# Nanobody substitutions against a plasmid stabilization system protein

A phenylalanine in a loop, just ahead of a helical glutamate and arginine, marks the site examined on the target, a plasmid stabilization system protein. The binder was a 113-residue nanobody. All structures and binding outcomes described here were computed, and none was measured.

Target sequence: MDRYTVNTPQTIFDQIKSIKNYIQDVLLSPDAALKTSQLLLEGIKSLQTFPERGFDADEKVGRQISKQYKTFGIVIANRKYLLFYNINTEDKIVNVTHLLPVKSDYAKLFL

Starting nanobody: QVQLVESGGGLVQPGRSLRLSCAASGYTISRASAAWYRQAPGKQRELVASINRYGKLNYADSVKGRFTISRDNGKNTVYLQMNSLKPEDTAVYYCNVDGGQYWGQGTQVTVSS

Co-folded model of the target and the binder:
Amino acid sequence: MDRYTVNTPQTIFDQIKSIKNYIQDVLLSPDAALKTSQLLLEGIKSLQTFPERGFDADEKVGRQISKQYKTFGIVIANRKYLLFYNINTEDKIVNVTHLLPVKSDYAKLFL
Amino acid sequence: QVQLVESGGGLVQPGRSLRLSCAASGYTISRASAAWYRQAPGKQRELVASINRYGKLNYADSVKGRFTISRDNGKNTVYLQMNSLKPEDTAVYYCNVDGGQYWGQGTQVTVSS
Repeated sequence: MDRYTVNTPQTIFDQIKSIKNYIQDVLLSPDAALKTSQLLLEGIKSLQTFPERGFDADEKVGRQISKQYKTFGIVIANRKYLLFYNINTEDKIVNVTHLLPVKSDYAKLFL
Repeated sequence: QVQLVESGGGLVQPGRSLRLSCAASGYTISRASAAWYRQAPGKQRELVASINRYGKLNYADSVKGRFTISRDNGKNTVYLQMNSLKPEDTAVYYCNVDGGQYWGQGTQVTVSS
């Protein structure tokens, strides 16, 4: 089984912290905040194996998101979030690019 | 209203075979990725096999040479052929498509003498 290095920008980790803090402090749900943050981190880590299992994100949003790489997506955290990424198959690297709520108008981000 | 329905599970003796099916409705799998996962009691769910949109196959090391994933676009169905079954293969088997967008409810496989 091939194992990939998952490159995750600090902005993605900052988003996870913001999501956790919102659930904890605004929705007053500390157990759900911890669970959600753990599921998001587990979803990112899952890309270490079989990252080609993702859907074609370029096709879903209707345009090429990256000039150089095809963008894939998976659904994580109890189907509440999308994780977009590209794959460098030669170097066995997955580059995480976006963490997006499933219930958002995310296609507009790429207009 | 996408639905994935797994079938083909059951109780079998070690060394025997089972073929699992994952029939899709409301979604066309011919250009989709698909995967089989399994979860044994008290264990984390693990990825067993996948087939990507281009037909590339991947298998967990524990099932290589024994399990085969395939896709029948005419029947809109994904299969897992499981040969030489071992007690360690006992689990609930789940299919999904497109990186976890849609999941089935699971089918029990029990391998016991």

Residues are numbered sequentially along each chain, without an antibody numbering scheme. Substitutions were made in the binder, each time on the running best. This was initially the starting design, which could not be placed on the target with confidence.

## G to Y at position 99 and Q to I at position 101

Seemingly, the variant with G to Y at position 99 and Q to I at position 101 had lower predicted affinity than the running best. Both substitutions added hydrophobic surface to CDR3, but neither design had a reliable binding mode, so contacts could not explain the decline. The pair was dropped.

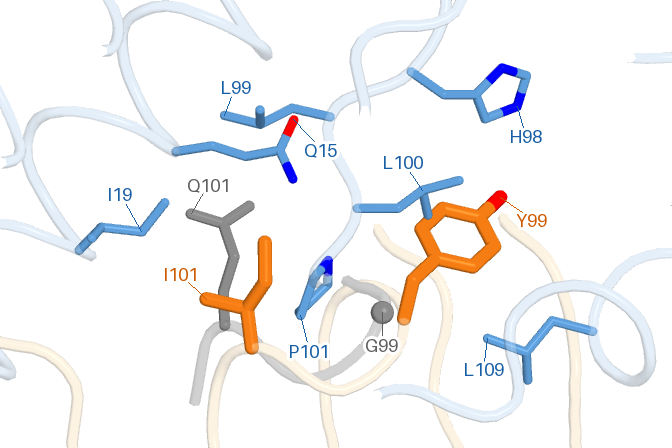
G to Y at position 99 and Q to I at position 101, with the old binder laid onto the new pose, are shown with old side chains gray, new ones orange and target residues, including H98, L99 and L100, blue. The close-ups each come from a single predicted structure, whose polar contacts are dashed; the text counts only contacts that most of the models share.

## S to F at position 50 and D to R at position 98

The predicted affinity conferred by S to F at position 50 and D to R at position 98 trailed that of the running best. An aromatic ring entered CDR2 and a CDR3 charge was reversed. Placement remained uncertain, leaving no structural explanation, and neither substitution was kept.

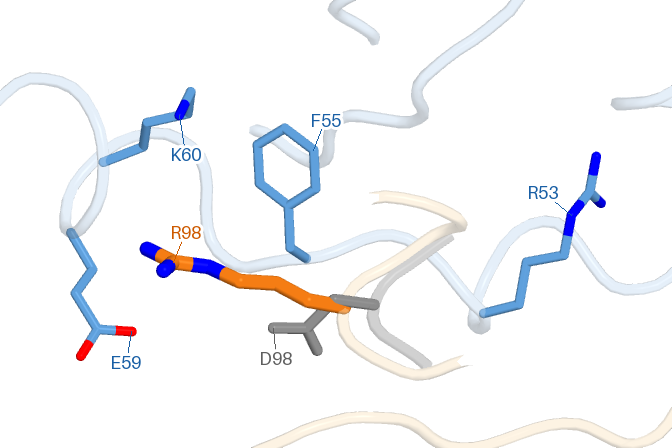
D to R at position 98 is shown with target R53, F55, E59 and K60.

## Y to R at position 54 and Y to F at position 59

Under Y to R at position 54 and Y to F at position 59, predicted affinity went down. One CDR2 tyrosine gave way to a positive charge and the other lost its hydroxyl. There were again no dependable contacts to interpret, and the starting design remained the running best.

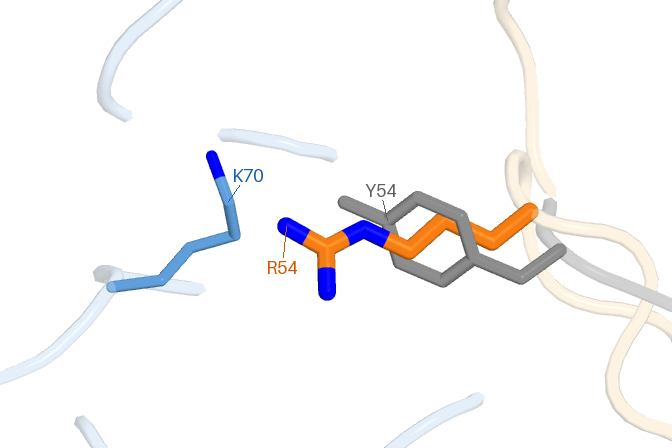
Y to R at position 54 is shown with target K70.

## N to E at position 58

Against the target, the form with N to E at position 58 was predicted to perform far better than the running best, which it replaced. A well-defined complex emerged, with binder E58 in CDR2 resting against target F50. The longer side chain may have supplied useful packing through its methylene groups. However, its carboxylate lay near the similarly charged target D2, and the contacts did not fully explain so large a gain.

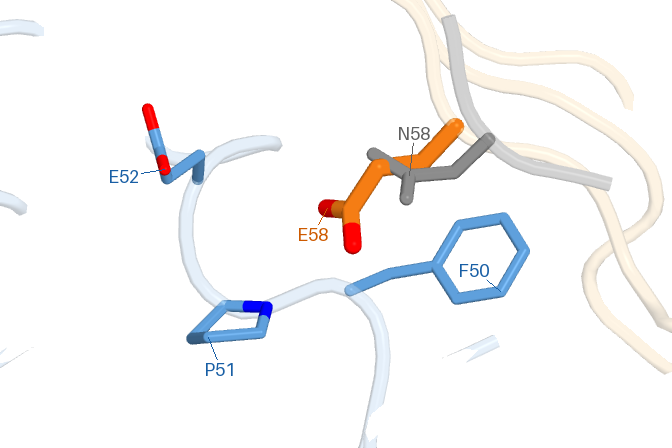
N to E at position 58 is shown with target F50, P51 and E52.

## Y to G at position 59

The variant with Y to G at position 59 appeared to have lower predicted affinity than the running best and was discarded. Both residues only grazed target M1 and F50. Elsewhere, binder D61 gained contact with target M1, while binder Y37 lost its hydrogen bond to target R53. The cost may have been indirect, with glycine loosening the end of CDR2.

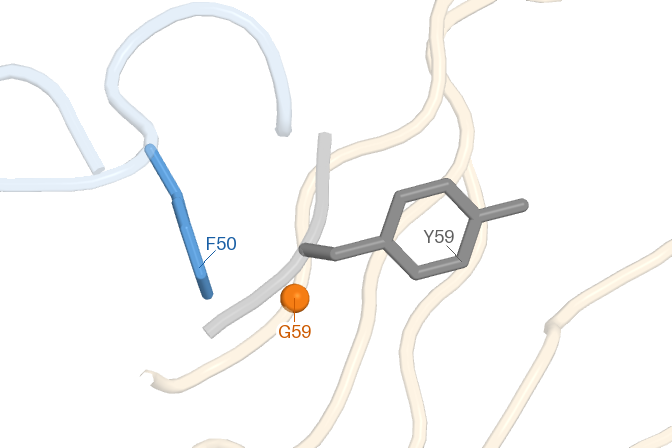
Y to G at position 59 is shown with target F50.

## N to Q at position 52

The predicted affinity conferred by N to Q at position 52 fell far short of the running best. Binder N52 in CDR2 had lain against target E52 and formed a hydrogen bond with it, whereas the variant could not be placed reliably. Glutamine retains the amide but is one methylene longer, suggesting that reach mattered here. Asparagine was kept.

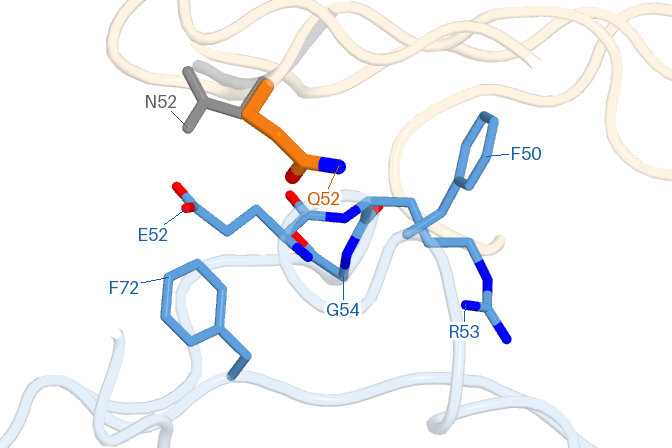
N to Q at position 52, with the variant laid onto the earlier design's pose, is shown with target F50, E52, R53, G54 and F72.

## E to L at position 58

Under E to L at position 58, predicted affinity dropped sharply. Binder E58 had packed against target F50 despite the nearby negative charge of target D2. Leucine removed that repulsion and offered more hydrophobic surface, yet the defined binding mode disappeared. Packing alone therefore seemed insufficient to explain the preference for glutamate, which stayed.

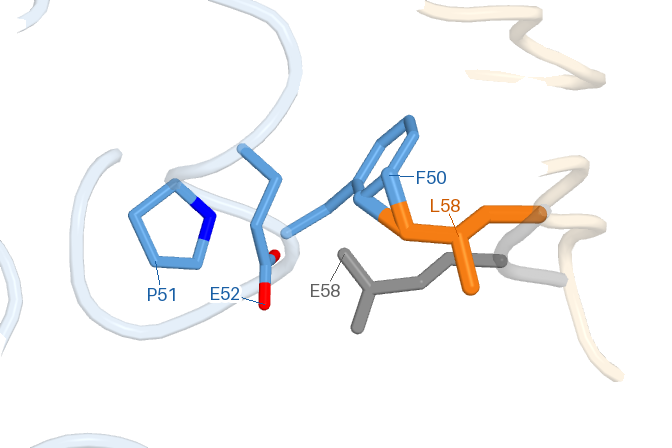
E to L at position 58 is shown with target F50, P51 and E52.

## D to S at position 98

The form with D to S at position 98 was predicted to perform far worse than the running best and was rejected. Binder D98 in CDR3 had rested against target F55, and with serine the placement became uncertain. The shorter, neutral side chain may have lost both packing and a useful charge.

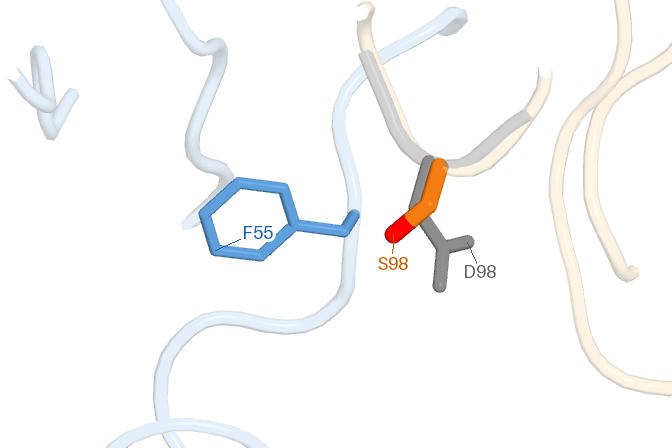
D to S at position 98 is shown with target F55.

## K to N at position 56

Seemingly, the variant with K to N at position 56 had far lower predicted affinity than the running best. Binder K56 in CDR2 had packed against target E52 and formed a salt bridge with it. Asparagine lacks both the reach and the charge for that pairing, which probably explains why no dependable complex formed. Lysine was retained.

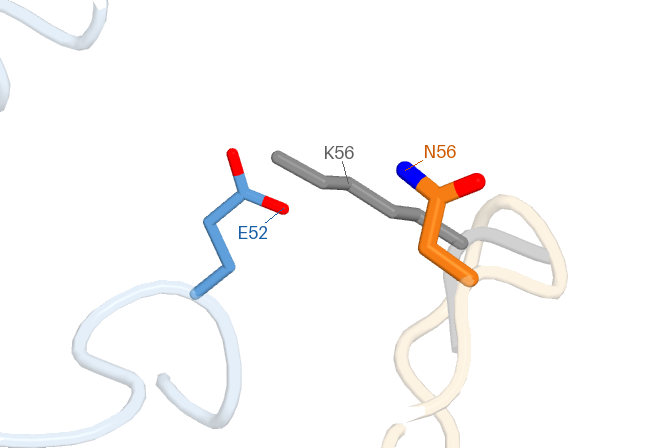
K to N at position 56 is shown with target E52.

## R to E at position 31

The predicted affinity conferred by R to E at position 31 trailed that of the running best by a wide margin. Binder R31 in CDR1 had formed a salt bridge with target E59, and the variant had no reliable placement. Reversing the charge plausibly turned attraction into repulsion. The substitution was dropped.

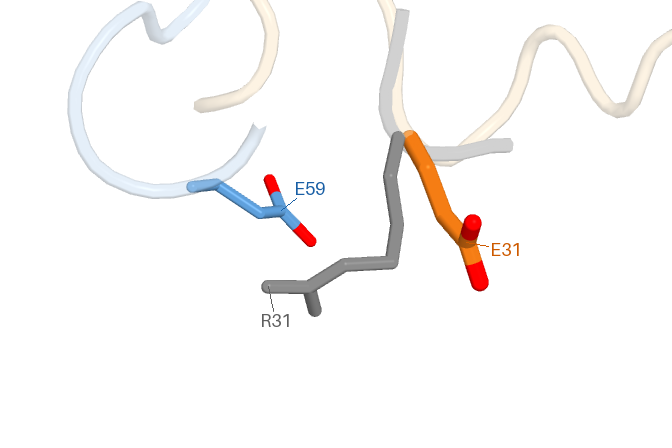
R to E at position 31 is shown with target E59.

## R to K at position 31 and K to S at position 56

Under R to K at position 31 and K to S at position 56, predicted affinity fell steeply. Binder K31 kept the positive charge but made no persistent contact in place of the bridge to target E59. Binder S56 only brushed target E52, and the hydrogen bond from binder Y37 to target R53 was lost. The two missing salt bridges probably contributed, in unknown shares, and the pair was discarded.

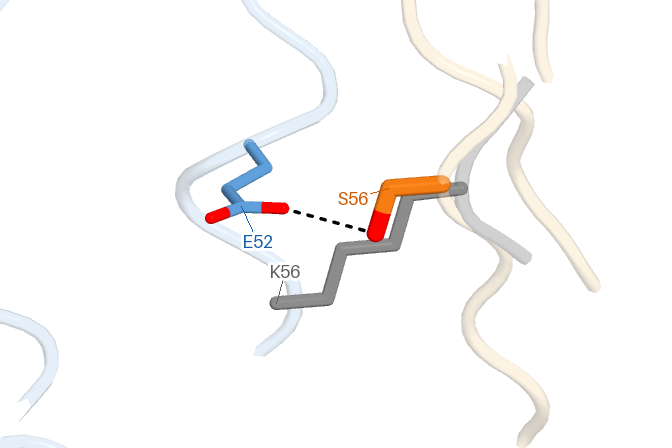
K to S at position 56 is shown with target E52.

## R to G at position 31 and S to I at position 33

The form with R to G at position 31 and S to I at position 33 was predicted to perform far worse than the running best. In CDR1, binder R31 had paired with target E59, while binder S33 had touched target R53 and hydrogen-bonded to the backbone of target R53 and G54. Neither new side chain could make those polar contacts, and the binding mode became uncertain. Either substitution could have been responsible, and neither was kept.

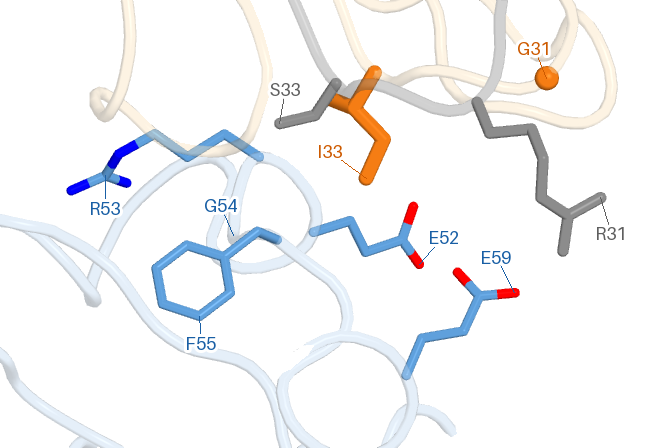
S to I at position 33 and R to G at position 31 are shown with target E52, R53, G54, F55 and E59.

## S to Y at position 50 and Q to R at position 101

The variant with S to Y at position 50 and Q to R at position 101 appeared to have far higher predicted affinity and became the running best. Binder S50 had packed only against target F50, whereas tyrosine also covered target E52 and R53. Binder R101 rested on target V75, as glutamine had.

Elsewhere, binder N52 gained a hydrogen bond to the backbone of target E52, and binder Y54 gained one to target D56 along with packing on target K70. Binder S33 lost its contacts with target R53 and G54. Broader aromatic coverage may have helped, but neither substitution was tested alone.

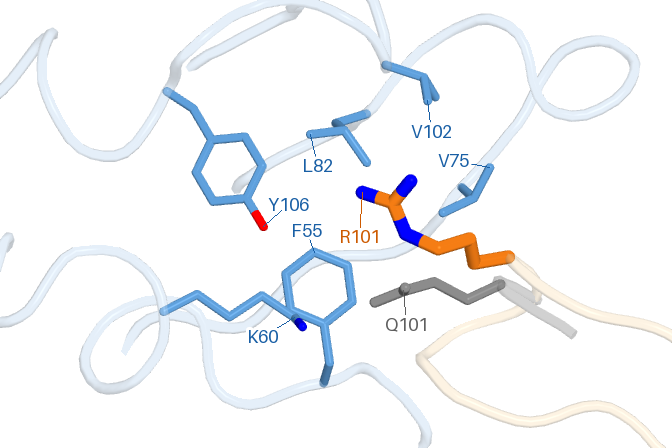
Q to R at position 101 is shown with target F55, K60, V75, L82, V102 and Y106.

## R to P at position 31 and Y to I at position 54

The predicted affinity conferred by R to P at position 31 and Y to I at position 54 was below that of the running best. Binder R31 had bridged to target E59, and binder Y54 had hydrogen-bonded to target D56 and packed on target K70 and F72. Neither replacement held a lasting contact. Binder S33 regained a hydrogen bond to the backbone of target R53, apparently too little to compensate, and the pair was dropped.

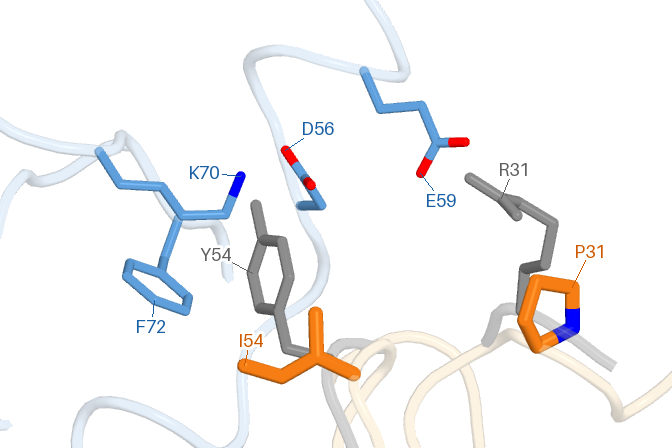
Y to I at position 54 and R to P at position 31 are shown with target D56, E59, K70 and F72.

## Y to F at position 54 and R to L at position 101

Under Y to F at position 54 and R to L at position 101, predicted affinity went down sharply, and no reliable complex remained. Phenylalanine lacked the hydroxyl available to binder Y54 for bonding to target D56. Leucine replaced the long, charged side chain that had rested on target V75. The two effects could not be separated, and the variant was rejected.

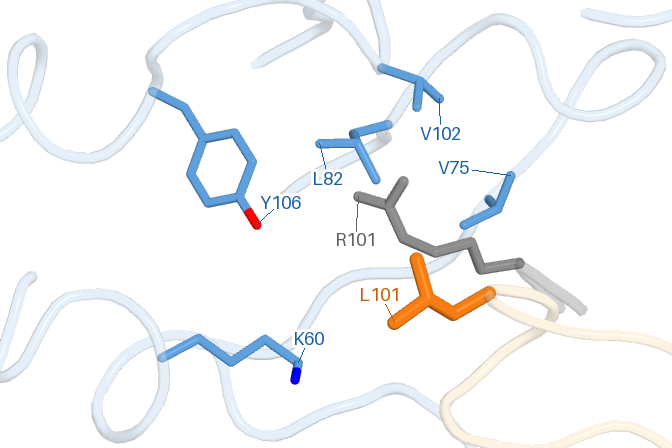
R to L at position 101 is shown with target K60, V75, L82, V102 and Y106.

## R to W at position 53 and Y to F at position 54

Against the target, the form with R to W at position 53 and Y to F at position 54 was predicted to perform better than the running best, and both substitutions were kept. Binder R53 had packed on target D56 and formed salt bridges with target D56 and E59. Tryptophan gave up those bridges but spread across target G54, F55, D56, K70 and F72, and hydrogen-bonded to D56.

Binder F54 still packed on target K70 and F72 but lost its bond to target D56, so tryptophan may have made the hydroxyl dispensable. Binder S33 recovered its hydrogen bond to the backbone of target G54, and binder W103 lost contact with target R79.

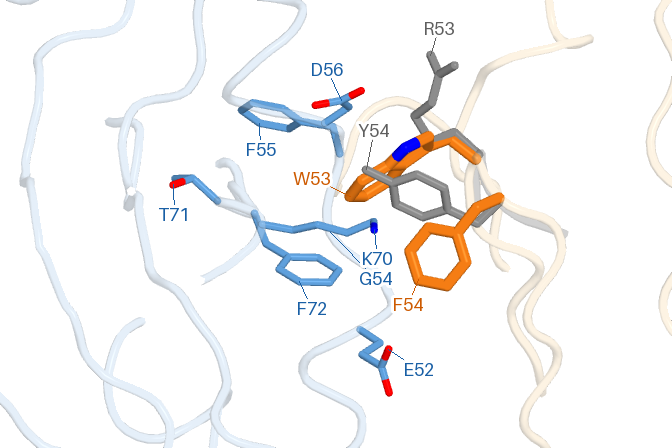
R to W at position 53 and Y to F at position 54 are shown with target E52, G54, F55, D56, K70, T71 and F72.

## The resulting design and the preferences of the target

The best design overall carried S to Y at position 50, R to W at position 53, Y to F at position 54, N to E at position 58 and Q to R at position 101. Its interface was modelled with confidence, and its predicted affinity far exceeded that of the starting design.

Final nanobody: QVQLVESGGGLVQPGRSLRLSCAASGYTISRASAAWYRQAPGKQRELVAYINWFGKLEYADSVKGRFTISRDNGKNTVYLQMNSLKPEDTAVYYCNVDGGRYWGQGTQVTVSS

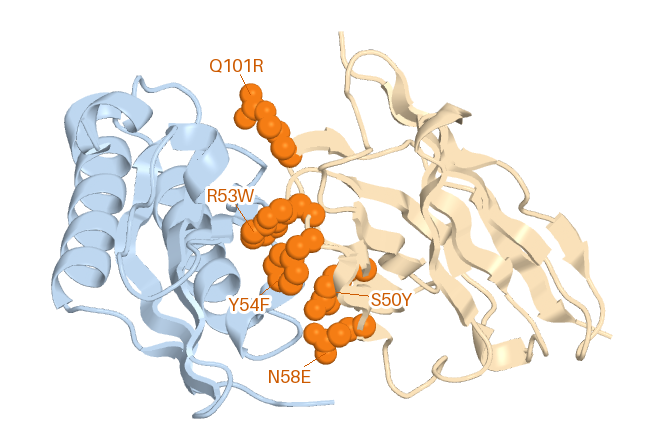
The whole final complex is shown with the target pale blue, the binder pale orange and the side chains that differ from the start as orange spheres.

The predictions favored an interface led by CDR2, with aromatic side chains on two target patches. Binder Y50 covered target F50, E52 and R53, while binder W53 and F54 met target K70 and F72, with the tryptophan also bonding to target D56. These residues arrived in paired substitutions, so their individual contributions remained uncertain.

Around them, the predictions favored specific polar residues in the binder: a short amide at position 52 for the backbone of target E52, and lysine at position 56 for its carboxylate. Glutamate was preferred at position 58, beside target F50, despite lying near target E52. Aspartate suited position 98, where it packed on target F55 and formed a salt bridge with target K60. Binder S33 and G99 bonded to the target backbone at G54 and V75, respectively, and binder R101 rested on V75. In the framework, binder Y37, L47 and D61 added contacts with target R53, F50 and M1.

The predictions disfavored lengthening binder position 52, placing short neutral residues at 56 or 98, leucine at 58 and glycine at 59. Every variant that replaced binder R31 also fared worse, although its salt bridge was not among the final contacts. Added hydrophobicity was no general remedy: the predictions favored broad aromatic packing with the surrounding hydrogen bonds and charge pairs largely in place.